Side-chain changes in a nanobody against a nematode glutaredoxin

The target was mitochondrial glutaredoxin-related protein 5 from the nematode Bursaphelenchus xylophilus, and the binder was a nanobody of 113 residues.

Target sequence: MLRQLFSIAVSQGRRFATTPQLLGNLSPQLKSKIQGLVDQGDVVLFMKGSPEQPMCGFSKTAKMILEFHQIPFKSVDVLVDEDVRNGIKEYSDWPTIPQLYVKGQFVGGSDILLQMHKDGELTEMFQSHGIKSKFSDQDK

Starting nanobody: QVQLVESGGGLVQPGRSLRLSCAASGYKLRLHVTAWYRQAPGKQRELVASIYPGGITRYADSVKGRFTISRDNGKNTVYLQMNSLKPEDTAVYYCNVHTGGYWGQGTQVTVSS

A model of the two together, with the target as the first chain:
């Protein structure tokens, strides 16, 4: 009883049975969790810290750009879950935080957001996703 | 209506090159993430290369140094230059715009002696 329950409870057969399929990829459980986080709203920012207390300059920049454009967003603080922090980089194939998702799709990090903001393209980008921003009504 | 049309696939010998094209209408590719995926028979579709609005590119490890993704904003077209092709590159190649989940029809690449 204890040894069989230990074998089942340890689920290390999961490592042997499914490990080759999971090596170099997200586990199905982590992928499902990240997909749920990505889908929690129209705009989701994975960041270090929270919008109220960003914990790095890049995360602060990303949140400030979204706020300037009056884009409502949900945030995920990757510092509270190392599996999510590492997993979101593999999910998007993007090596850094922050990461912005719009309607479930990765659109870029702070450098891309800042460049589009400076070029005046960010309003058009959000409009192409069906998301209104501070300046979107100017092009009627 | 968004349309993506891939072209440029074919049968080539190992070590040769191909250039795939993905022409878009109804969508400005410079504003979105565009990617090439591939799917070999019996395998899951895998990401090959991505190009981001700022011109930043990313590659799967299996193609780094051999493949180059690029974009011509004037032609609204994304390219995949495929050099030093190997038999394991054989697949149907798909163009994808991440925004809205748009896919092309696919173009077959076969690398065989």
């Amino acid at each position: 009883m204890l040894r069989q329950l230990f074998s089942i409870a340890v689920s290390q057969g999961r490592r042997f049975a499914t490990t080759p399929q999971l090596l170099g990829n997200l586990s199905p459980q982590l992928k499902s969790k990240i997909q749920g986080l990505v889908d929690q709203g129209d705009v989701v920012l994975f960041m270090k810290g929270s919008p109220e207390q960003p914990m790095c300059g890049f995360s602060k920049t990303a949140k400030m750009i979204l706020e300037f454009h009056q884009i409502p967003f949900k945030s995920v603080d990757v510092l509270v879950d190392e599996d999510v922090r590492n997993g979101i980089k593999e999910y998007s194939d993007w090596p850094t935080i922050p990461q912005l998702y719009v309607k479930g799709q990765f659109v870029g990090g702070s450098d891309i957001l800042l460049q589009m903001h400076k070029d005046g393209e960010l309003t058009e980008m959000f409009q192409s996703h069906g998301i209104k921003s501070k300046f979107s009504d100017q092009d009627k | 209506q968004v349309q993506l049309v891939e072209s440029g696939g074919g049968l080539v010998q190992p070590g040769r090159s191909l250039r795939l094209s993905c022409a878009a209408s109804g969508y400005k590719l410079r504003l979105h993430v565009t990617a090439w995926y591939r799917q070999a028979p019996g395998k899951q579709r895998e990401l090959v290369a991505s190009i981001y609005p700022g011109g930043i590119t990313r590659y799967a490890d299996s193609v780094k140094g051999r493949f180059t993704i690029s974009r011509d904003n004037g032609k609204n077209t994304v390219y995949l230059q495929m050099n030093s092709l190997k038999p394991e590159d054989t697949a149907v190649y798909y163009c994808n715009v991440h925004t809205g989940g748009y896919w092309g029809q696919g173009t077959q690449v076969t690398v065989s002696s």

Residues are numbered sequentially along each chain, without an antibody numbering scheme. All structures and outcomes here were computed by prediction rather than measured.

The site combined a largely hydrophobic patch with a polar helix surface. The starting nanobody's second binding loop, CDR2, laid Tyr52, Pro53 and Ile56 over the patch formed by the target's Trp94, Phe106, Ile112 and Met116. From CDR1, Lys28 and Arg30 formed salt bridges to the helix carrying the target's Glu121 and Glu124, while Thr99 of CDR3 hydrogen-bonded to the target's His129. Each candidate was made from and compared with the parent sequence, meaning the best design up to that point.

As a variant of the parent sequence, Pro53Asn + Ile56Met was predicted to be a weaker binder and was dropped. In CDR2, Pro53 had rested on the target's Met116, and Ile56 on its Trp94 and Ile112. The candidate could not be placed reliably, so its contacts were unknown. Trading compact nonpolar residues for a polar amide and a flexible chain may have loosened the fit, but neither change could be blamed individually.

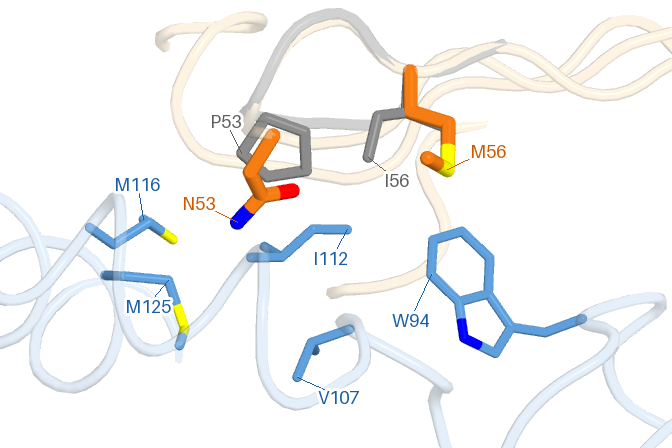
Pro53Asn + Ile56Met overlaid on the earlier pose near target Trp94, Ile112 and Met116, with old side chains gray, new ones orange and target residues blue. Only one of the repeated predictions is pictured each time, with dashes for its possible hydrogen bonds; the text follows the consensus of the predictions, so the two can differ.

Relative to the parent sequence, Arg58Glu was expected to bind worse and was not kept. Arg58, in CDR2, had hydrogen-bonded to the backbone of the target's Asp93 and lain against its Trp94 and Pro95. No dependable arrangement emerged with glutamate, which is shorter, cannot donate that bond when charged, and might have been repelled by the aspartate.

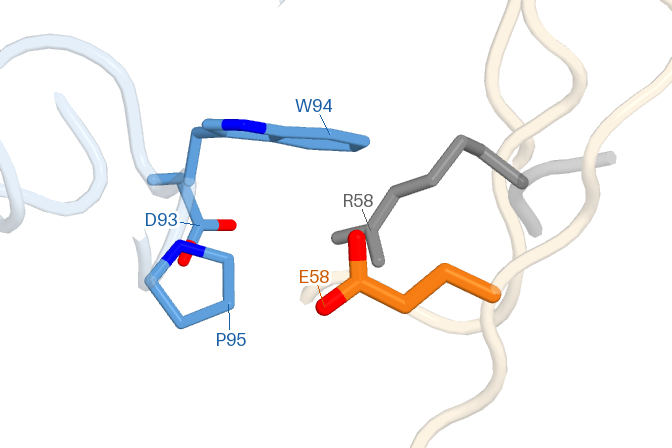
Arg58Glu beside target Asp93, Trp94 and Pro95.

Introducing Gly100Leu left the predicted affinity about the same, so the parent sequence stayed. This CDR3 glycine had only grazed the target's Gln105, and leucine found no consistent partner as the nanobody repositioned. A hydrophobic side chain presumably offers little without a surface to bury itself against.

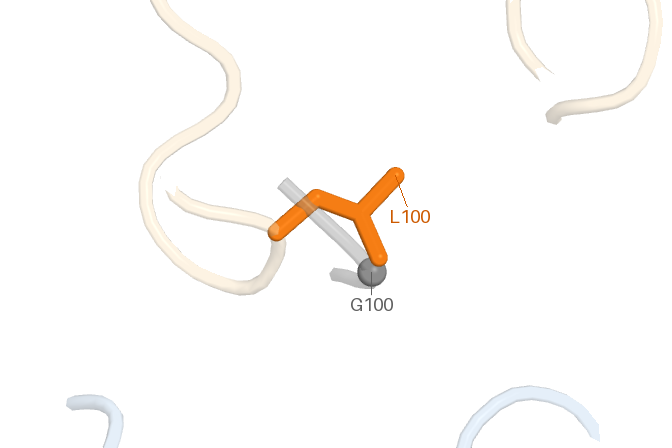
Gly100Leu, with no target residue close enough to be drawn.

Given Val33Pro, modelled binding rose, and this candidate became the parent sequence. Valine in CDR1 had made only glancing contact with the target's Phe106 and Val107. With the nanobody slightly or otherwise reoriented, proline sat directly against Val107. Its ring is nonpolar and restricts the backbone, so it may have both suited this strand and steadied the loop.

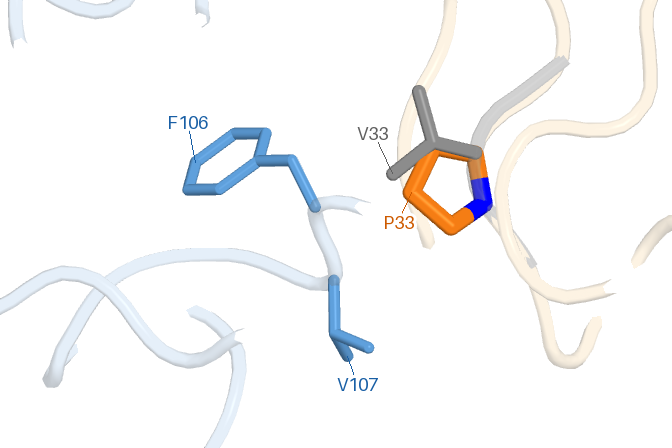
Val33Pro near target Phe106 and Val107, with the old binder overlaid on the new pose.

The Pro33Val + Tyr52Phe variant was predicted to be about as effective a binder as the parent sequence and did not replace it. The nanobody moved, and the restored valine only brushed the target's Phe106. Phe52 kept tyrosine's contacts with the target's Trp94, Phe106 and Ile112 and added its Val107 and Gly108. The tyrosine hydroxyl thus seemed dispensable, and the wider ring contact may have offset losing the proline.

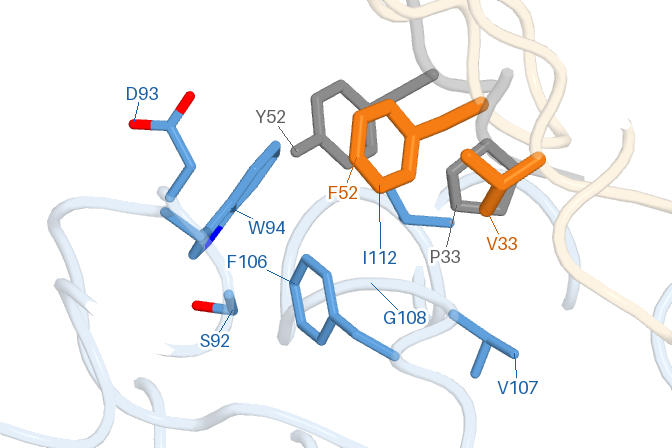
Pro33Val + Tyr52Phe near target Trp94, Phe106, Val107, Gly108 and Ile112.

Compared with the parent sequence, Pro53Met was expected to bind worse and was set aside. Proline had touched the target's Met116, whereas the methionine candidate had no trustworthy placement. Because methionine is also nonpolar, the result suggested that proline's compact shape or its hold on the CDR2 backbone mattered, which would fit the asparagine candidate too.

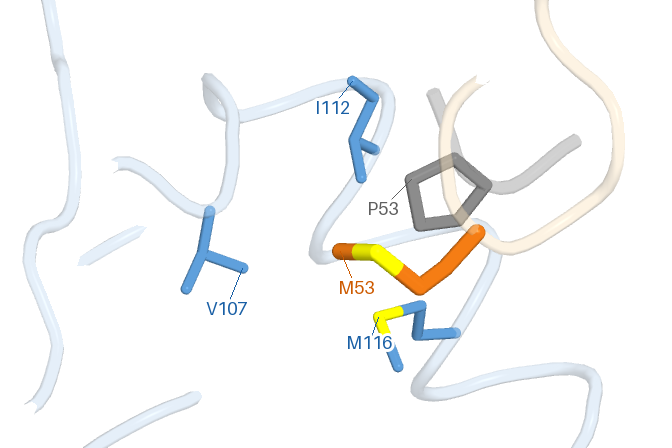
Pro53Met near target Val107, Ile112 and Met116.

Introducing Arg30Met lowered the predicted affinity, and arginine was retained. In the parent sequence, this CDR1 residue formed a salt bridge with the target's Glu121. Methionine barely reached that glutamate, and the binder shifted. It preserved much of the length but none of the charge, pointing to electrostatic pairing as the likely contribution.

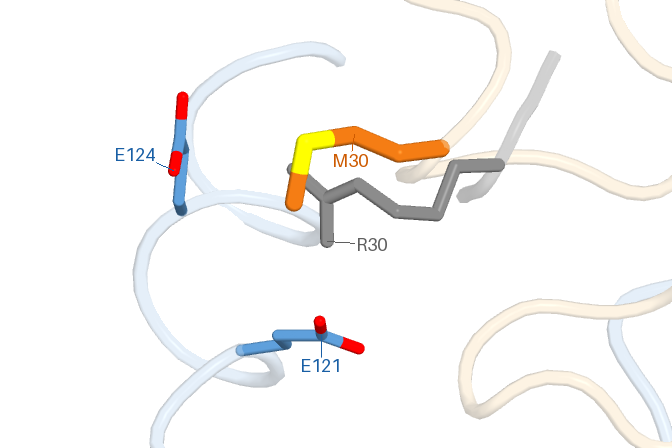
Arg30Met beside target Glu121 and Glu124.

With Leu31Met, computed binding dropped sharply, and the change was discarded. Leu31 of CDR1 had nestled against the target's Glu124, and the candidate yielded no credible complex. Even a glutamate offers nonpolar carbons to lean on, and branched leucine may have fitted them better than linear methionine, although the contacts did not explain so large an effect.

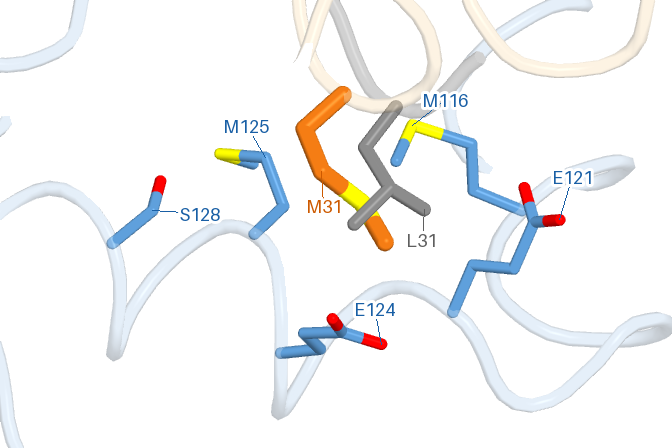
Leu31Met near target Glu121, Glu124 and Met125.

As a variant of the parent sequence, Gly100Pro + Gly101Tyr was predicted to be a stronger binder and was carried forward. The CDR3 glycines had skimmed the target, Gly100 at Gln105 and Gly101 at Phe16 and Ala17. Pro100 now met the target's Thr19, while Tyr101 had no stable partner. The nanobody also resettled, so that its His32 and the backbone of its Val97 hydrogen-bonded to the target's Gln105. Replacing flexible glycines may have organized the loop, but the two changes were not tested separately.

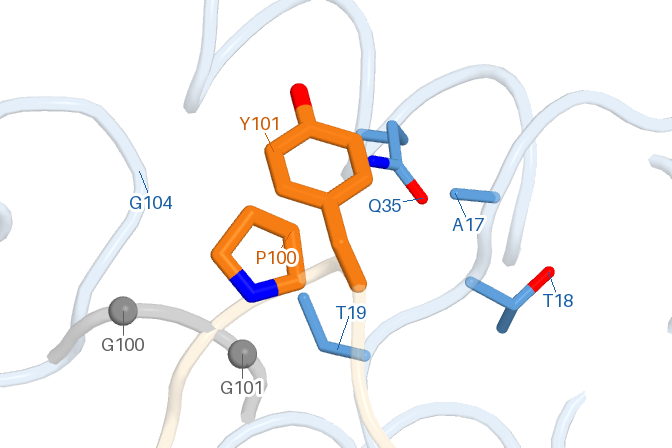
Gly100Pro + Gly101Tyr near target Ala17, Thr19, Gln35 and Gly104, with the old binder overlaid on the new pose.

Relative to the parent sequence, Leu31Met + Val97Ala was expected to bind far worse and was rejected. Met31 kept leucine's contacts with the target's Glu124 and Met125 but lost Glu121. In CDR3, Ala97 merely grazed the target's Phe106. As the binder moved, the hydrogen bonds from its Tyr27, His32 and residue 97 backbone to the target's Gln105 disappeared, and new contacts with the target's Tyr91 and Ser92 evidently did not compensate. Leu31Met had already fared badly alone, so the alanine's share remained unclear.

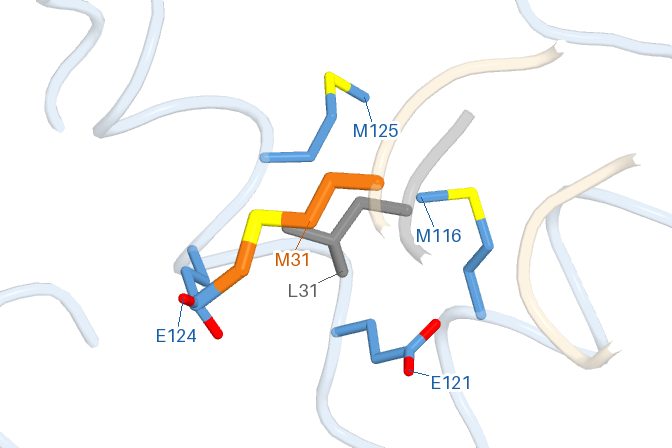
Leu31Met near target Met116, Glu121, Glu124 and Met125.

Introducing Tyr52Val greatly lowered the predicted affinity, leaving the parent sequence in place. Tyrosine had spanned the target's Trp94, Phe106 and Ile112, and with valine no convincing pose was found. Valine is hydrophobic but probably too short to cover a patch that the phenylalanine ring had also reached across.

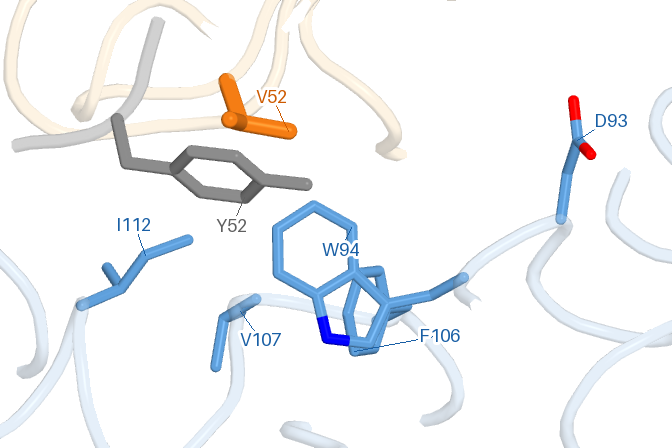
Tyr52Val near target Trp94, Phe106 and Ile112.

Given His98Lys, modelled binding rose greatly, and the candidate became the parent sequence. Histidine in CDR3 had simply leaned on the target's Phe106. Lysine kept that contact, formed a salt bridge with the target's Asp93 and hydrogen-bonded to the backbone of its Ser92, while its own backbone bonded to that of Phe106. The binder's Tyr101 also gained a hydrogen bond to the target's Gln35. Lysine plausibly suited this spot because its long carbon chain could pass the aromatic ring and deliver a positive charge to the oxygens beyond.

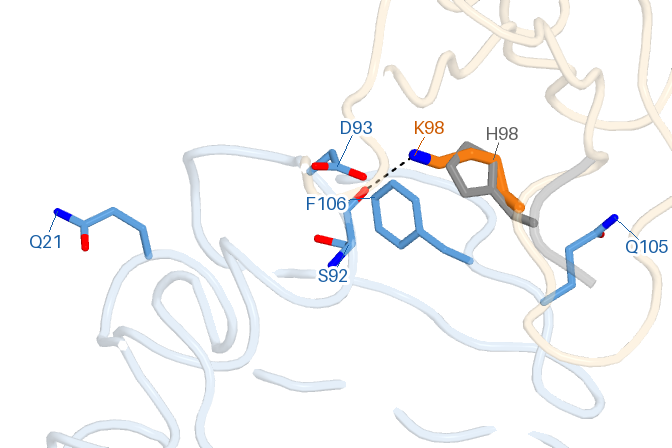
His98Lys near target Ser92, Asp93 and Phe106.

The Tyr52Trp + Thr99Ser variant was predicted to be a much weaker binder than the parent sequence and was not adopted. Trp52 kept tyrosine's partners and added the target's Gly108, while Ser99 in CDR3 pressed against the target's Gln105, which threonine had scarcely touched. However, the nanobody was displaced, and its Tyr27 and Val97 lost their hydrogen bonds to Gln105. The larger ring may have forced that movement, though the serine could equally have contributed.

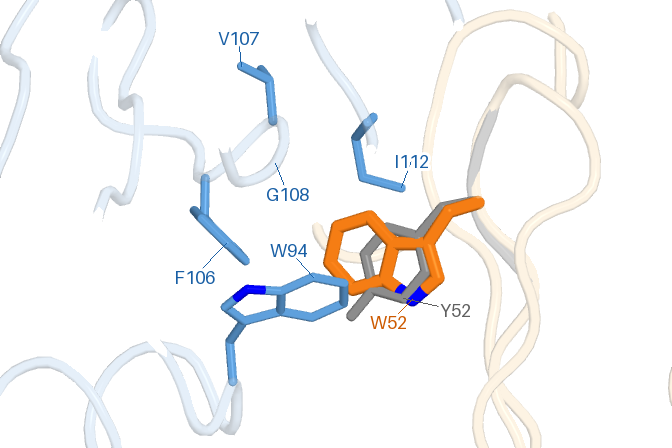
Tyr52Trp near target Trp94, Phe106, Gly108 and Ile112, with the old binder overlaid on the new pose.

Against the parent sequence, Leu31His + Tyr52Leu was expected to bind far worse and was dropped. Leu31 had fitted among the target's Glu121, Glu124 and Met125, and Tyr52 had covered the hydrophobic patch. The candidate's placement was too uncertain to read contacts from. Either the polar ring at 31 or the loss of the aromatic ring at 52 could have been responsible.

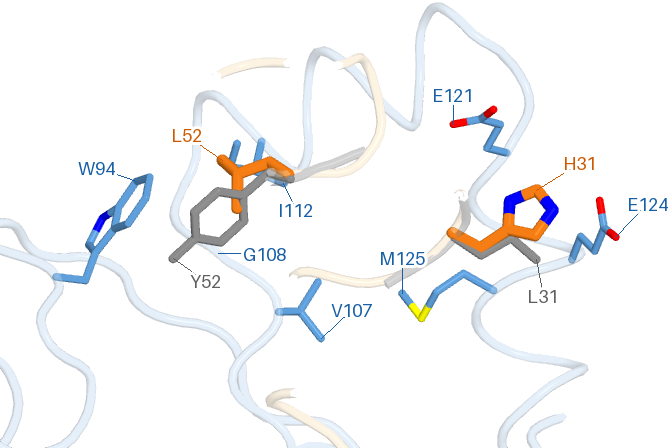
Leu31His + Tyr52Leu overlaid on the earlier pose near target Trp94, Ile112, Glu124 and Met125.

Introducing Tyr52Thr reduced the predicted affinity steeply, so tyrosine stayed. No reliable complex replaced the one in which the ring met the target's Trp94, Phe106 and Ile112. Threonine retains a hydroxyl but is about the size of valine, reinforcing the inference that the ring was what counted.

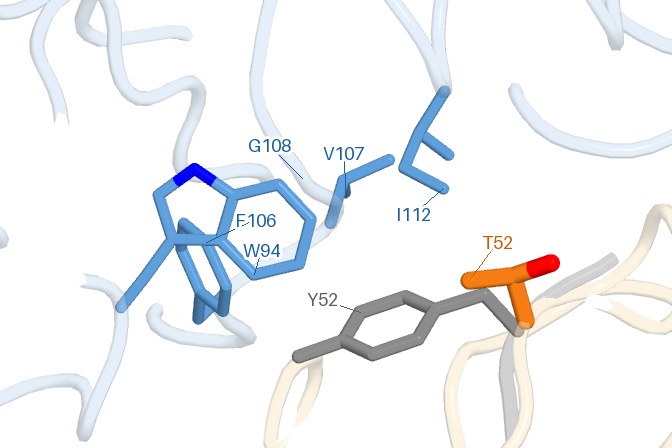
Tyr52Thr overlaid on the earlier pose near target Trp94, Phe106 and Ile112.

With Leu31Phe, computed binding fell a long way, and leucine was kept. Phenylalanine still touched the target's Glu124 and Met125 but exchanged its Glu121 for Ser128. The nanobody shifted and, despite new contacts with the target's Phe106 and Asp93, lost the salt bridge from its Lys28 to Glu124 and the hydrogen bond from its His32 to Ser128. Taken with methionine and histidine, this suggested that the position needed leucine's particular shape.

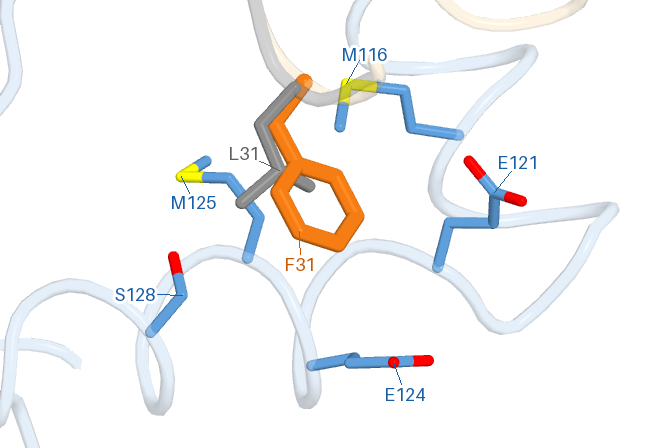
Leu31Phe near target Glu121, Glu124, Met125 and Ser128, with the old binder overlaid on the new pose.

As a variant of the parent sequence, Pro100Leu + Tyr101Phe was predicted to be a far weaker binder and was discarded. Pro100 had touched the target only lightly, but Tyr101 now hydrogen-bonded to the target's Gln35 and Asp39 and lay against its Gly104. The binder moved, and neither replacement held a lasting contact. Phenylalanine lacks the hydroxyl for those bonds and leucine lacks proline's rigidity, so both may have mattered.

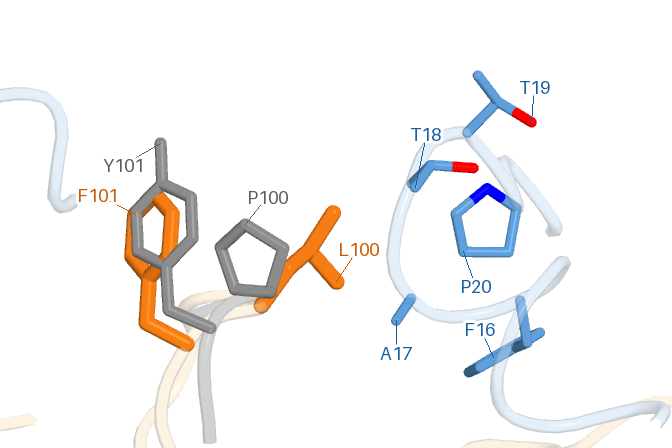
Pro100Leu + Tyr101Phe near target Phe16 through Pro20, with the old binder overlaid on the new pose.

Relative to the parent sequence, Tyr27Phe + Tyr101Trp was expected to bind worse and was not kept. In CDR1, Phe27 lost tyrosine's hydrogen bond to the target's Gln105 and found no regular contact. Trp101 still lay against the target's Gly104 but no longer bonded to its Gln35 or Asp39. Both changes removed a hydrogen-bonding hydroxyl, a likely cause that could not be divided between them.

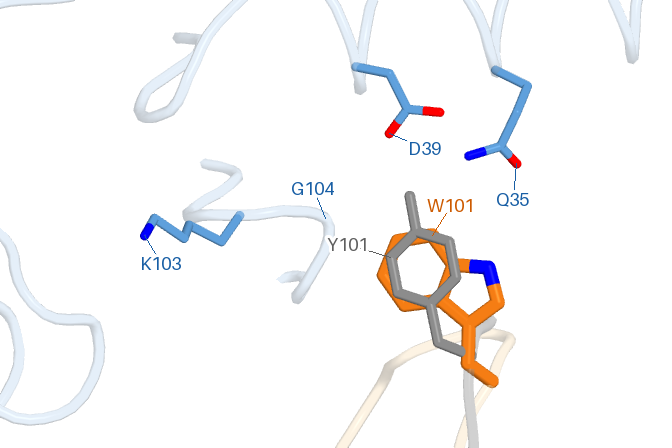
Tyr101Trp near target Gln35, Asp39, Lys103 and Gly104.

The best design overall carried Val33Pro + His98Lys + Gly100Pro + Gly101Tyr. It was predicted to bind far better than the starting nanobody, and its interface was modelled with confidence.

Final nanobody: QVQLVESGGGLVQPGRSLRLSCAASGYKLRLHPTAWYRQAPGKQRELVASIYPGGITRYADSVKGRFTISRDNGKNTVYLQMNSLKPEDTAVYYCNVKTPYYWGQGTQVTVSS

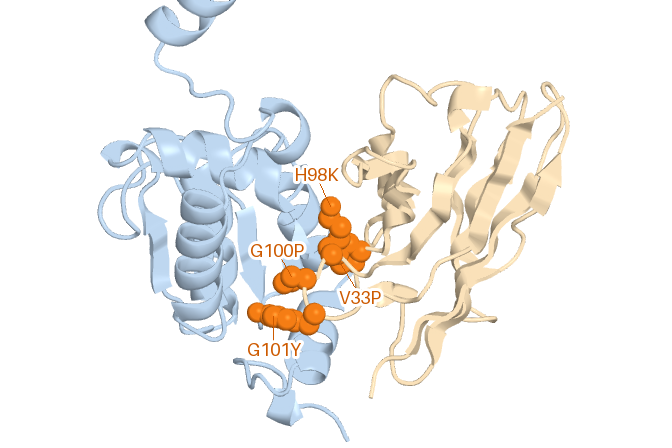
The final complex, with the target pale blue, the binder pale orange and side chains that differ from the start as orange spheres.

For this target, the predictions favored a binder with a tyrosine or phenylalanine ring at 52 over the target's Trp94, Phe106 and Ile112, accompanied by proline at 33 against Val107 and at 53 against Met116. They favored leucine at 31 on the acidic helix, and positive charges facing the target's acids: Arg30 toward Glu121 and Glu124, Lys98 toward Asp93, and Arg58 nearby along Trp94 and Pro95. With less certainty, because the changes came in pairs, they favored proline at 100, tyrosine at 101 toward the target's Gln35 and Asp39, and preserving the hydrogen bonds from the binder's Tyr27, His32 and Val97 to the target's Gln105.

The predictions argued against small side chains at 52, every tested substitute at 31, methionine at 30 or 53, and glutamate at 58. Extra bulk also called for caution, since the candidates with tryptophan at 52 or phenylalanine at 31 gained local contacts while losing polar bonds elsewhere.